Interviewer: The target is a type III effector from Gammaproteobacteria: MEALIHRLKTSPESIAFEKVIETINKHYDFSPAAFTNGLGNETLTNAIGTNEGSCRIFSFAKTHELSEAETLACFGNYYRIDVLQNPDNVDHMNIRNFMKYGWMSINFSTDPLMTKSA

The starting binder is: SFSEEAIRATLAFFFATAPAMIREKLEERRRRGGGPDAEAEMRELLAAIVEQFFQLVETLRSGKPDDDV

Backbone model:
Amino acid sequence: MEALIHRLKTSPESIAFEKVIETINKHYDFSPAAFTNGLGNETLTNAIGTNEGSCRIFSFAKTHELSEAETLACFGNYYRIDVLQNPDNVDHMNIRNFMKYGWMSINFSTDPLMTKSA
Amino acid sequence: SFSEEAIRATLAFFFATAPAMIREKLEERRRRGGGPDAEAEMRELLAAIVEQFFQLVETLRSGKPDDDV
Repeated sequence: MEALIHRLKTSPESIAFEKVIETINKHYDFSPAAFTNGLGNETLTNAIGTNEGSCRIFSFAKTHELSEAETLACFGNYYRIDVLQNPDNVDHMNIRNFMKYGWMSINFSTDPLMTKSA
Repeated sequence: SFSEEAIRATLAFFFATAPAMIREKLEERRRRGGGPDAEAEMRELLAAIVEQFFQLVETLRSGKPDDDV
């Protein structure tokens, strides 16, 4: 885990989404949760059991107090390619909303990540 | 497919967030120093809430989860 967080700070463009999810699943148990992302007219409500990659990453990043940039890096090519290279598309709205509104607009119904017992 | 409990919890959470959405809009207006079209802005927010509700219901009804992100 510490190695991933170090790479997020030093080499964020090298981060693969799949490696982030693997690391989260290694250290946490996951319980699906609903969460909102965005403000006002653009608020996105994510149903329990949907967008579970976003659910994991936002909870993980909040727990470890990652910056908005470090959090976006966790999405890997979903962020760097799908979103950044296609600004007029409407896919991956959780990433696009987070770019616009940041941490103030992320609200979870329950905490989806629980530290595994030793 | 989504369980009945997951559907109920999702909808309950959605309706619990509407007051927060309204408060945030009012706070945003206050930061701007208000504005001439308060009623129009609130009508637009309400329309967005209703649209979100029907999109959420369709997701839950169809049992087709979105992409991973």

Where do they meet?

Designer: The binder's two helices lie against the target's strands and loops from Ala34 to Asn51, with Phe108 and Ser109 alongside. Its tail reaches the target's Phe17, Phe75, Tyr78 and His92. All structures and outcomes here are computed, not measured, and each effect comes from comparing predicted interfaces. Every step edits the parent, the best design so far.

Interviewer: What would you expect E24Y, L45V and D66N together to do to binding?

Designer: Probably weaken it. The binder's Glu24 only grazes the target's Leu39, as Leu45 does the target's Gly40 and Asn41, and Asp66 its Thr50 and Asn51. The variant has no reliable placement, and such faint contacts don't explain why.

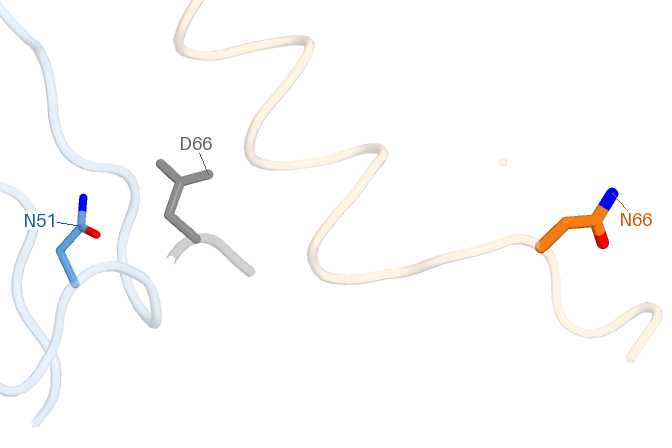
D66N overlaid on the parent's pose near target Asn51, with old side chains gray, new ones orange and target residues blue. The close-ups each come from a single predicted structure, whose polar contacts are dashed; some don't hold up in repeat predictions, and the text doesn't count them.

Interviewer: Does F14E give the target a stronger partner than the parent?

Designer: No, a far weaker one is predicted. Phe14, on the first helix, rests against the target's Thr45; with glutamate, the binding arrangement becomes uncertain. Replacing a large nonpolar ring with a charge that is costly to bury may be the reason.

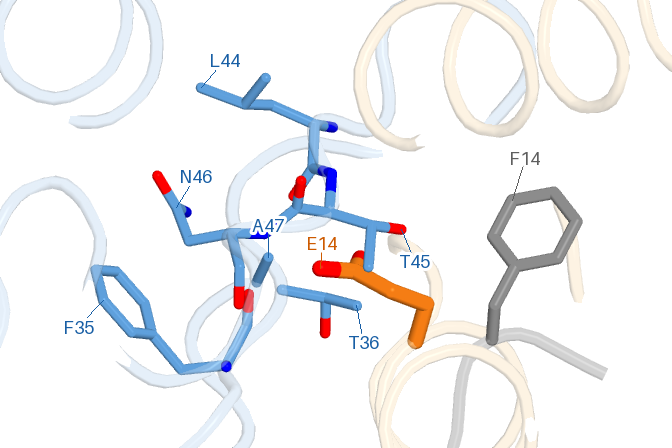
F14E overlaid on the parent's pose near target Phe35, Thr36 and Thr45.

Interviewer: What does F13I do to binding?

Designer: It weakens predicted binding. Phe13, also on the first helix, spans the target's Ala34, Phe35, Thr36, Phe108 and Ser109. The variant finds no clear fit, perhaps because a shorter, branched side chain cannot cover what the flat ring does.

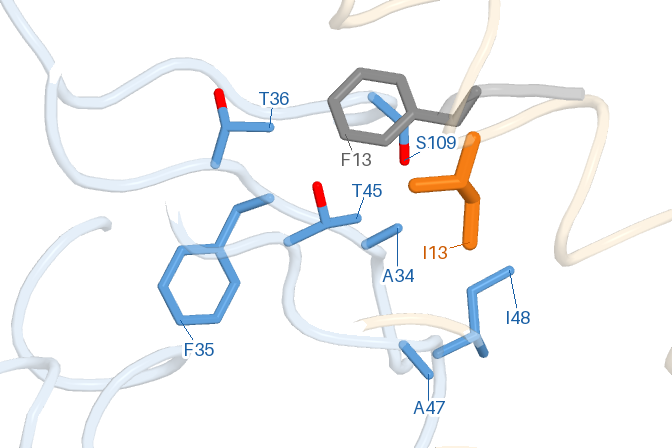
F13I overlaid on the parent's pose near target Ala34, Phe35, Thr36 and Ser109.

Interviewer: Does D66T make the binder less effective?

Designer: Yes, less effective in the model. Asp66, in the tail, only brushes the target's Thr50 and Asn51. Threonine removes a negative charge and leaves the docking uncertain, for reasons the contacts don't reveal.

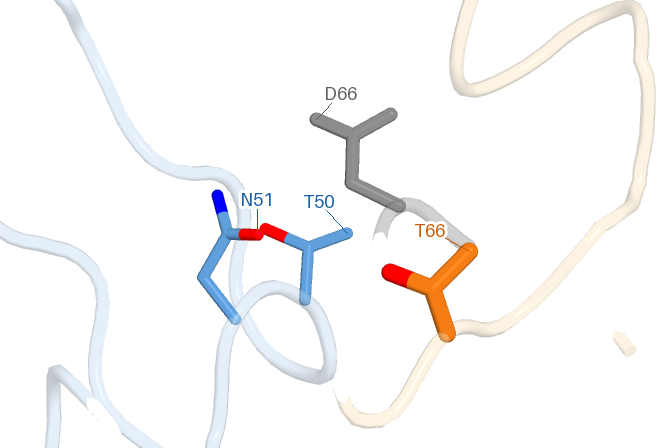
D66T overlaid on the parent's pose near target Thr50 and Asn51.

Interviewer: How would you expect D67M to affect binding?

Designer: Probably weaken it. The tail's Asp67 makes glancing contact with the target's Asn51 and His92. Swapping it for nonpolar methionine gives no dependable complex, and again the cause is unclear.

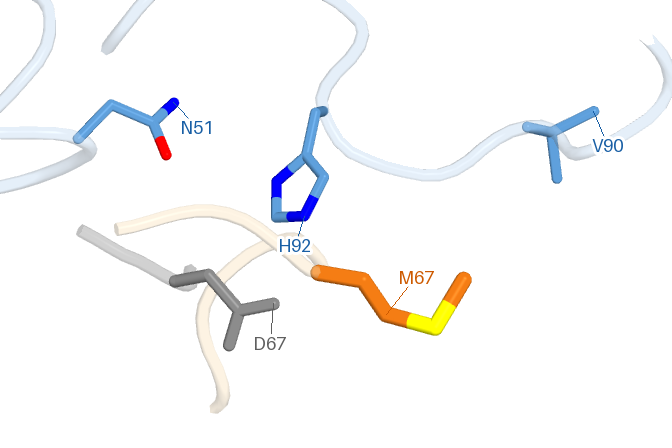
D67M overlaid on the parent's pose near target Asn51, Val90 and His92.

Interviewer: Is the binder a stronger partner with F2V?

Designer: No, it is predicted to be weaker. Phe2, in the opening loop, lies over the target's Gly49 and Thr50, and the variant has no settled position. Glycine leaves backbone exposed for a ring to lie on, and valine may be too short to substitute.

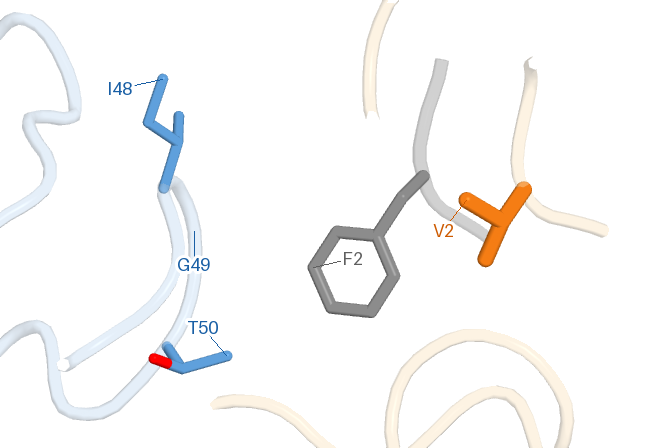
F2V overlaid on the parent's pose near target Ile48, Gly49 and Thr50.

Interviewer: What do R29L, D67M and V69I do together?

Designer: They strengthen predicted binding, and this becomes the parent. Val69, ending the tail, sits against the target's Phe17, Gly53, Phe75, Tyr78 and His92. Ile69 keeps the phenylalanine and tyrosine contacts and gains backbone hydrogen bonds to the target's Gly53 and Ser54. The binder's Met21 also reaches target Gly40.

Neither Met67 nor position 29, on the first helix, holds a lasting contact. Isoleucine may fill the aromatic pocket better, but no edit can take sole credit, and D67M alone is unfavorable.

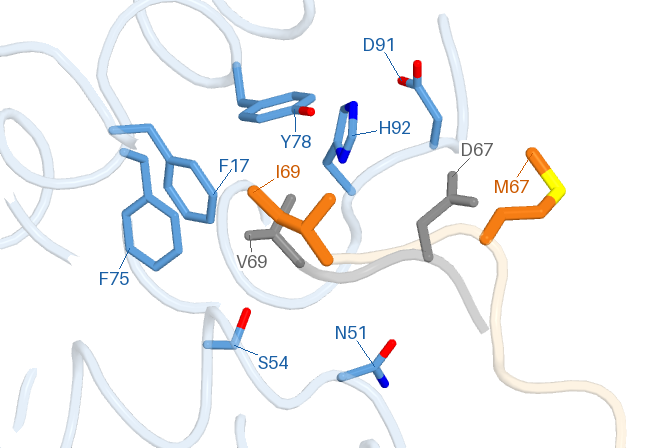
V69I and D67M with target Phe17, Ser54, Phe75, Tyr78 and His92.

Interviewer: Does A48G leave the binder less effective?

Designer: Yes, according to the prediction. Ala48, on the second helix, nestles against the target's Asn41, which glycine scarcely reaches. The binder's Gln52 gains a hydrogen bond to the target's Gly40 backbone, but apparently that doesn't compensate. Glycine also tends to destabilize helices.

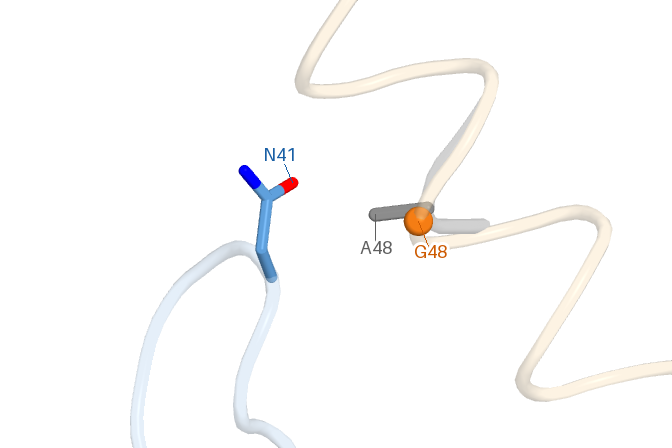
A48G beside target Asn41.

Interviewer: What would you expect from E44S?

Designer: Probably no real change in binding, so the parent stays. On the second helix, Glu44 skims the target's Asn41, while serine hydrogen-bonds to it. However, the binder's Met21 loses target Gly40, and its Leu56 loses target Thr45. The gain and losses may cancel.

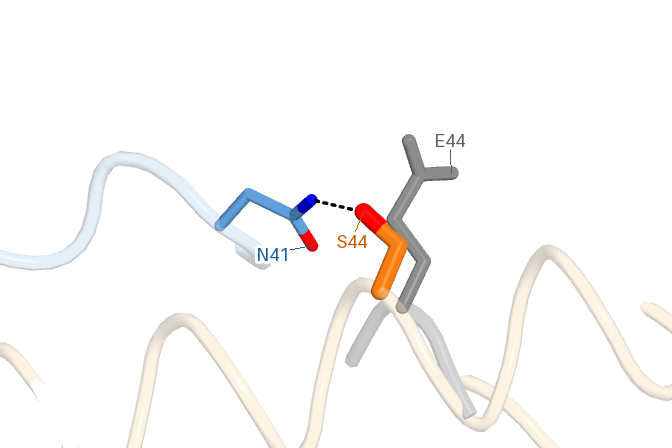
E44S beside target Asn41.

Interviewer: Does F13M give the target a stronger partner?

Designer: No, a much weaker one is expected. Phe13's broad contact with the target's Ala34 to Thr36, Phe108 and Ser109 gives way to an unresolved fit. Methionine and isoleucine both fall short, suggesting this patch needs the ring's shape as well as its nonpolar character.

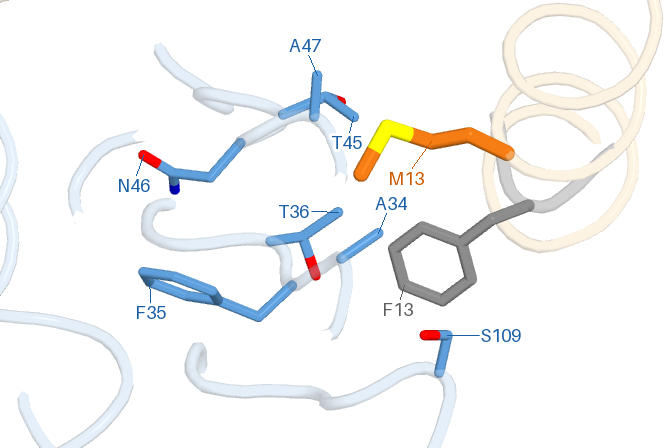
F13M overlaid on the parent's pose near target Ala34, Phe35, Thr36 and Ser109.

Interviewer: What happens to binding with L56Y, D66S and I69F?

Designer: It weakens sharply in the model. In the parent, the second helix's Leu56 meets the target's Thr45 and Ala47, Asp66 now hydrogen-bonds to target Asn51, and Ile69 occupies the aromatic pocket. No trustworthy arrangement emerges. The larger rings could crowd their sites, though the effects can't be separated.

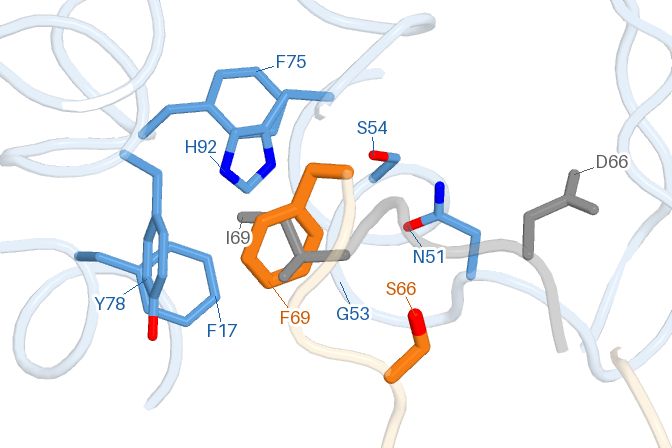
I69F and D66S with target Phe17, Asn51, Phe75 and Tyr78.

Interviewer: Do E44K, A48V and L56I make the binder less effective?

Designer: Yes, far less, as modelled. The binder's Glu44 and Ala48 face target Asn41, and its Leu56 covers target Thr45 and Ala47. The variant's placement is uncertain. Valine and isoleucine branch close to the backbone, which may strain the second helix, but the charge reversal could also contribute.

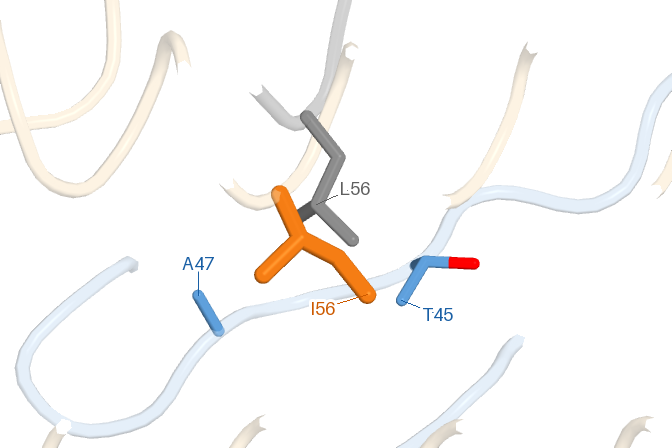
L56I beside target Thr45 and Ala47.

Interviewer: What is your expectation for E44R, L60A and D66L?

Designer: Probably much weaker binding. The binder's Glu44 and Leu60, both on the second helix, lightly touch target Asn41 and Ala47, respectively. No convincing complex forms. Leucine at 66 cannot make aspartate's side-chain hydrogen bond to target Asn51, which is one possible cause.

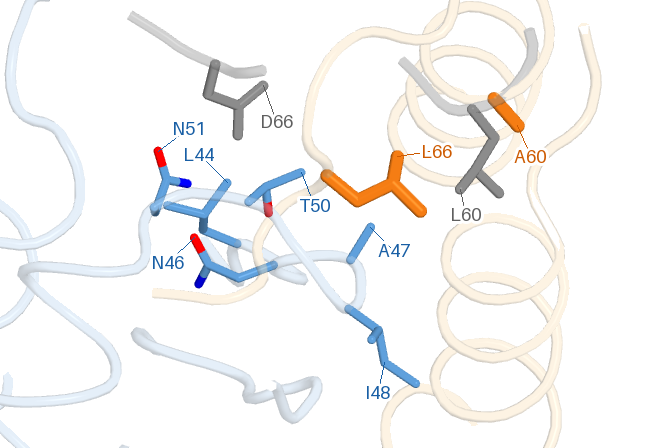
D66L and L60A overlaid on the parent's pose near target Ala47, Thr50 and Asn51.

Interviewer: Do F2W, M21K and M67E make a stronger partner?

Designer: No, a far weaker one is predicted. Phe2 covers the target's Gly49 and Thr50, the first helix's Met21 lies against target Gly40 and Thr43, and Met67 has no regular partner. The docking becomes doubtful. Tryptophan's bulk or lysine's charge might disrupt packing, but neither is tested alone.

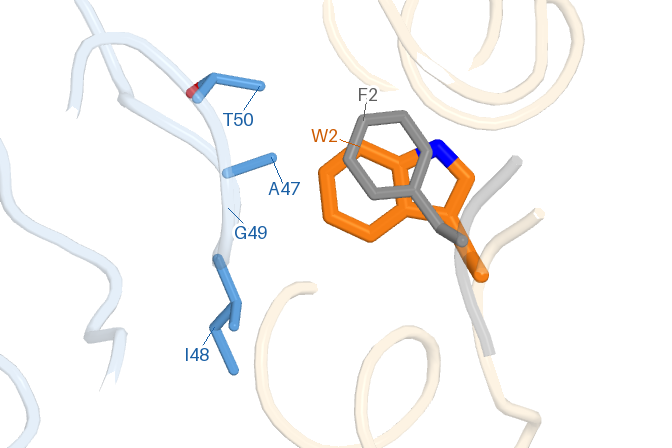
F2W near target Ile48, Gly49 and Thr50.

Interviewer: What does L26R do to binding?

Designer: It strengthens predicted binding and is carried forward. Neither leucine nor arginine at this first-helix position keeps hold of the target, so contacts don't explain the gain. A charged side chain may simply suit a spot away from the interface.

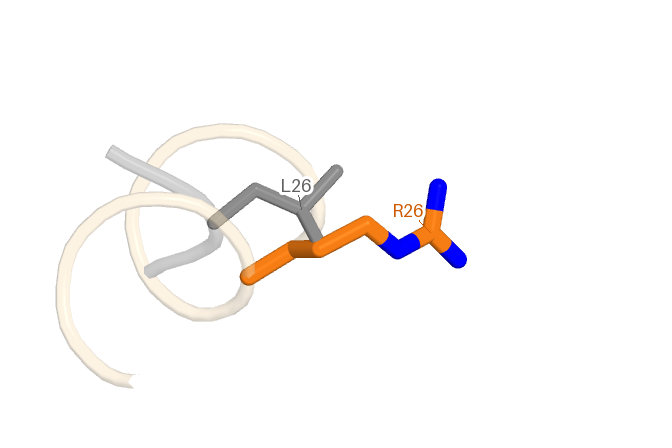
L26R, with no target residue close enough to draw.

Interviewer: Do E44W, Q52L and L56M leave the binder less effective?

Designer: Yes, the predicted loss is large. Along the second helix, Glu44 grazes target Asn41, Gln52 meets target Thr43, and Leu56 meets target Thr45 and Ala47. The variant has no definite fit. Adding nonpolar side chains may suit this rather polar stretch poorly, though no single edit can be blamed.

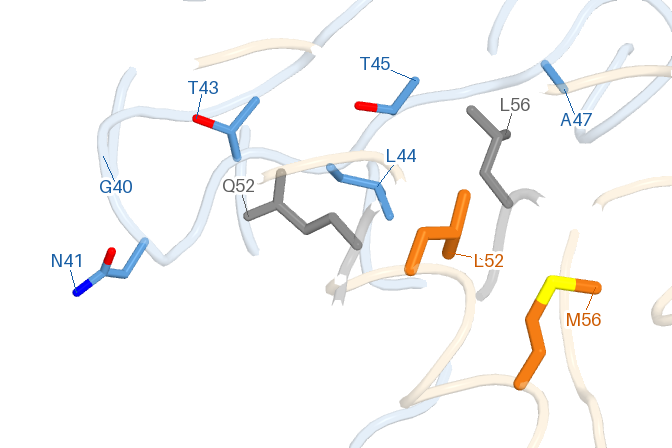
Q52L and L56M with target Asn41, Thr43, Thr45 and Ala47.

Interviewer: What would you expect F2V, T10L and Q52Y to do?

Designer: Probably weaken binding greatly. Thr10, on the first helix, touches the target's Ala47 and hydrogen-bonds to its Ile48 backbone, using a hydroxyl that leucine lacks. Tyrosine adds bulk where Gln52 meets target Thr43, and F2V, facing target Gly49 and Thr50, is already unfavorable alone. Any of these could explain why no reliable placement emerges.

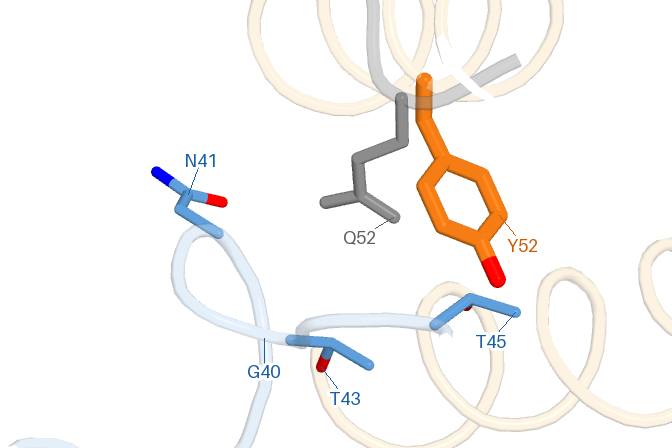
Q52Y overlaid on the parent's pose near target Gly40, Asn41 and Thr43.

Interviewer: Does the target get a stronger partner from F14L, P65V and I69V?

Designer: No, a much weaker one in the prediction. Phe14 rests on target Thr45, the tail's Pro65 skims target Gly49 and Thr50, and Ile69 sits among the target's aromatic rings. The complex becomes uncertain, possibly because smaller side chains at 14 and 69 pack less well, or because the tail loses proline's stiffness.

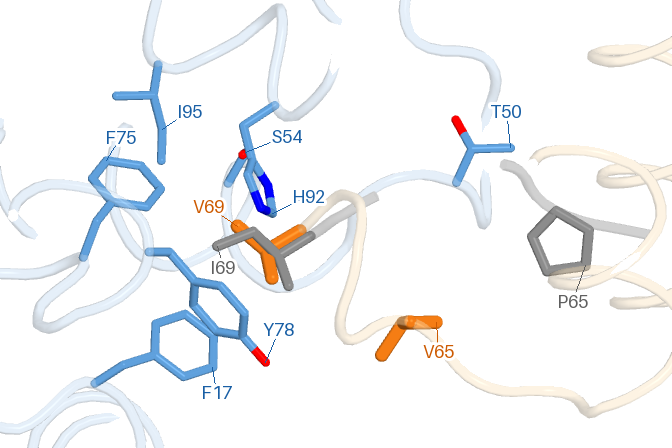
I69V and P65V with target Phe17, Thr50, Phe75 and Tyr78.

Interviewer: What do P19A, E44S and D66T do to binding?

Designer: They strengthen it in the model, and all are kept. The binder's Glu44 and Asp66 touch target Asn41 and Asn51; Ser44 and Thr66 hydrogen-bond to them, respectively. The binder's Thr17 gains target Thr36. Met67 reaches target Asp91 and forms a backbone hydrogen bond with target His92, while Asp68 loses its bond to that backbone.

Position 19 stays clear of the target, though replacing proline may steady the first helix. On earlier parents, E44S alone is neutral and D66T alone unfavorable, so context seems to matter, and P19A is never isolated.

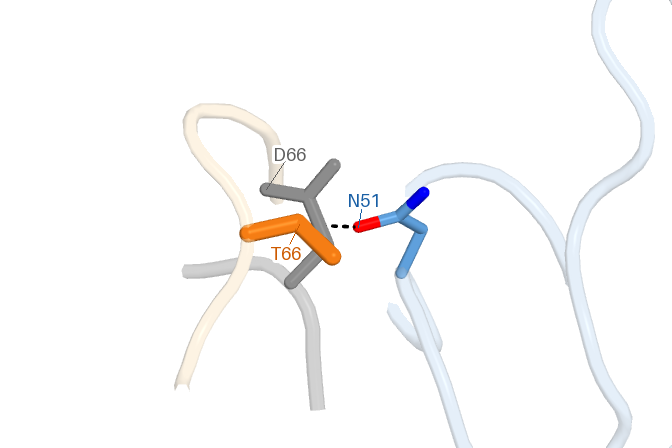
D66T beside target Asn51.

Interviewer: Which design is best overall?

Designer: This latest one, carrying P19A, L26R, R29L, E44S, D66T, D67M and V69I. It has a confidently modelled interface and is predicted to bind far better than the start.

Its sequence is: SFSEEAIRATLAFFFATAAAMIREKREELRRRGGGPDAEAEMRSLLAAIVEQFFQLVETLRSGKPTMDI

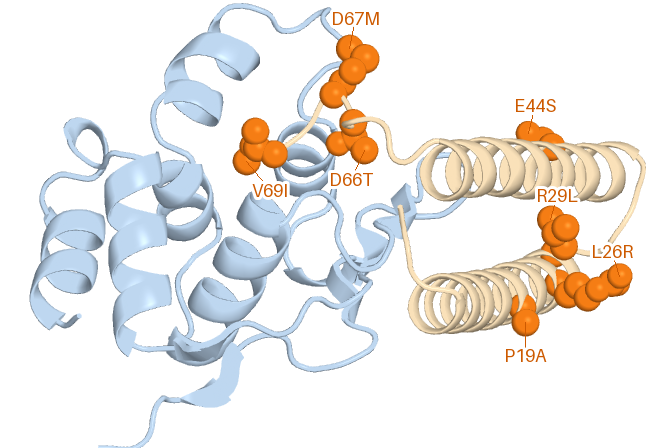
The whole final complex, with the target pale blue, the binder pale orange and side chains that differ from the start as orange spheres.

Interviewer: What does this target want from a binder?

Designer: The predictions favor aromatic rings at binder positions 2, 13 and 14, against the target's Gly49 and Thr50, its Ala34 to Thr36 patch, and its Thr45, respectively. They favor alanine over glycine at 48, beside target Asn41.

With evidence only from combined edits, they also favor isoleucine at 69 among the target's Phe17, Phe75 and Tyr78, and small hydroxyl side chains at 44 and 66 facing its asparagines. The best design retains the binder's Thr10 and Gln52 for hydrogen bonds to target backbone, Met21 and Leu56 for packing, and Asp68 for bonding to target Asn94.

The predictions argue against giving up those phenylalanines, placing a negative charge at 14, or reworking several second-helix contacts at once. They also caution against judging a tail edit outside the sequence around it.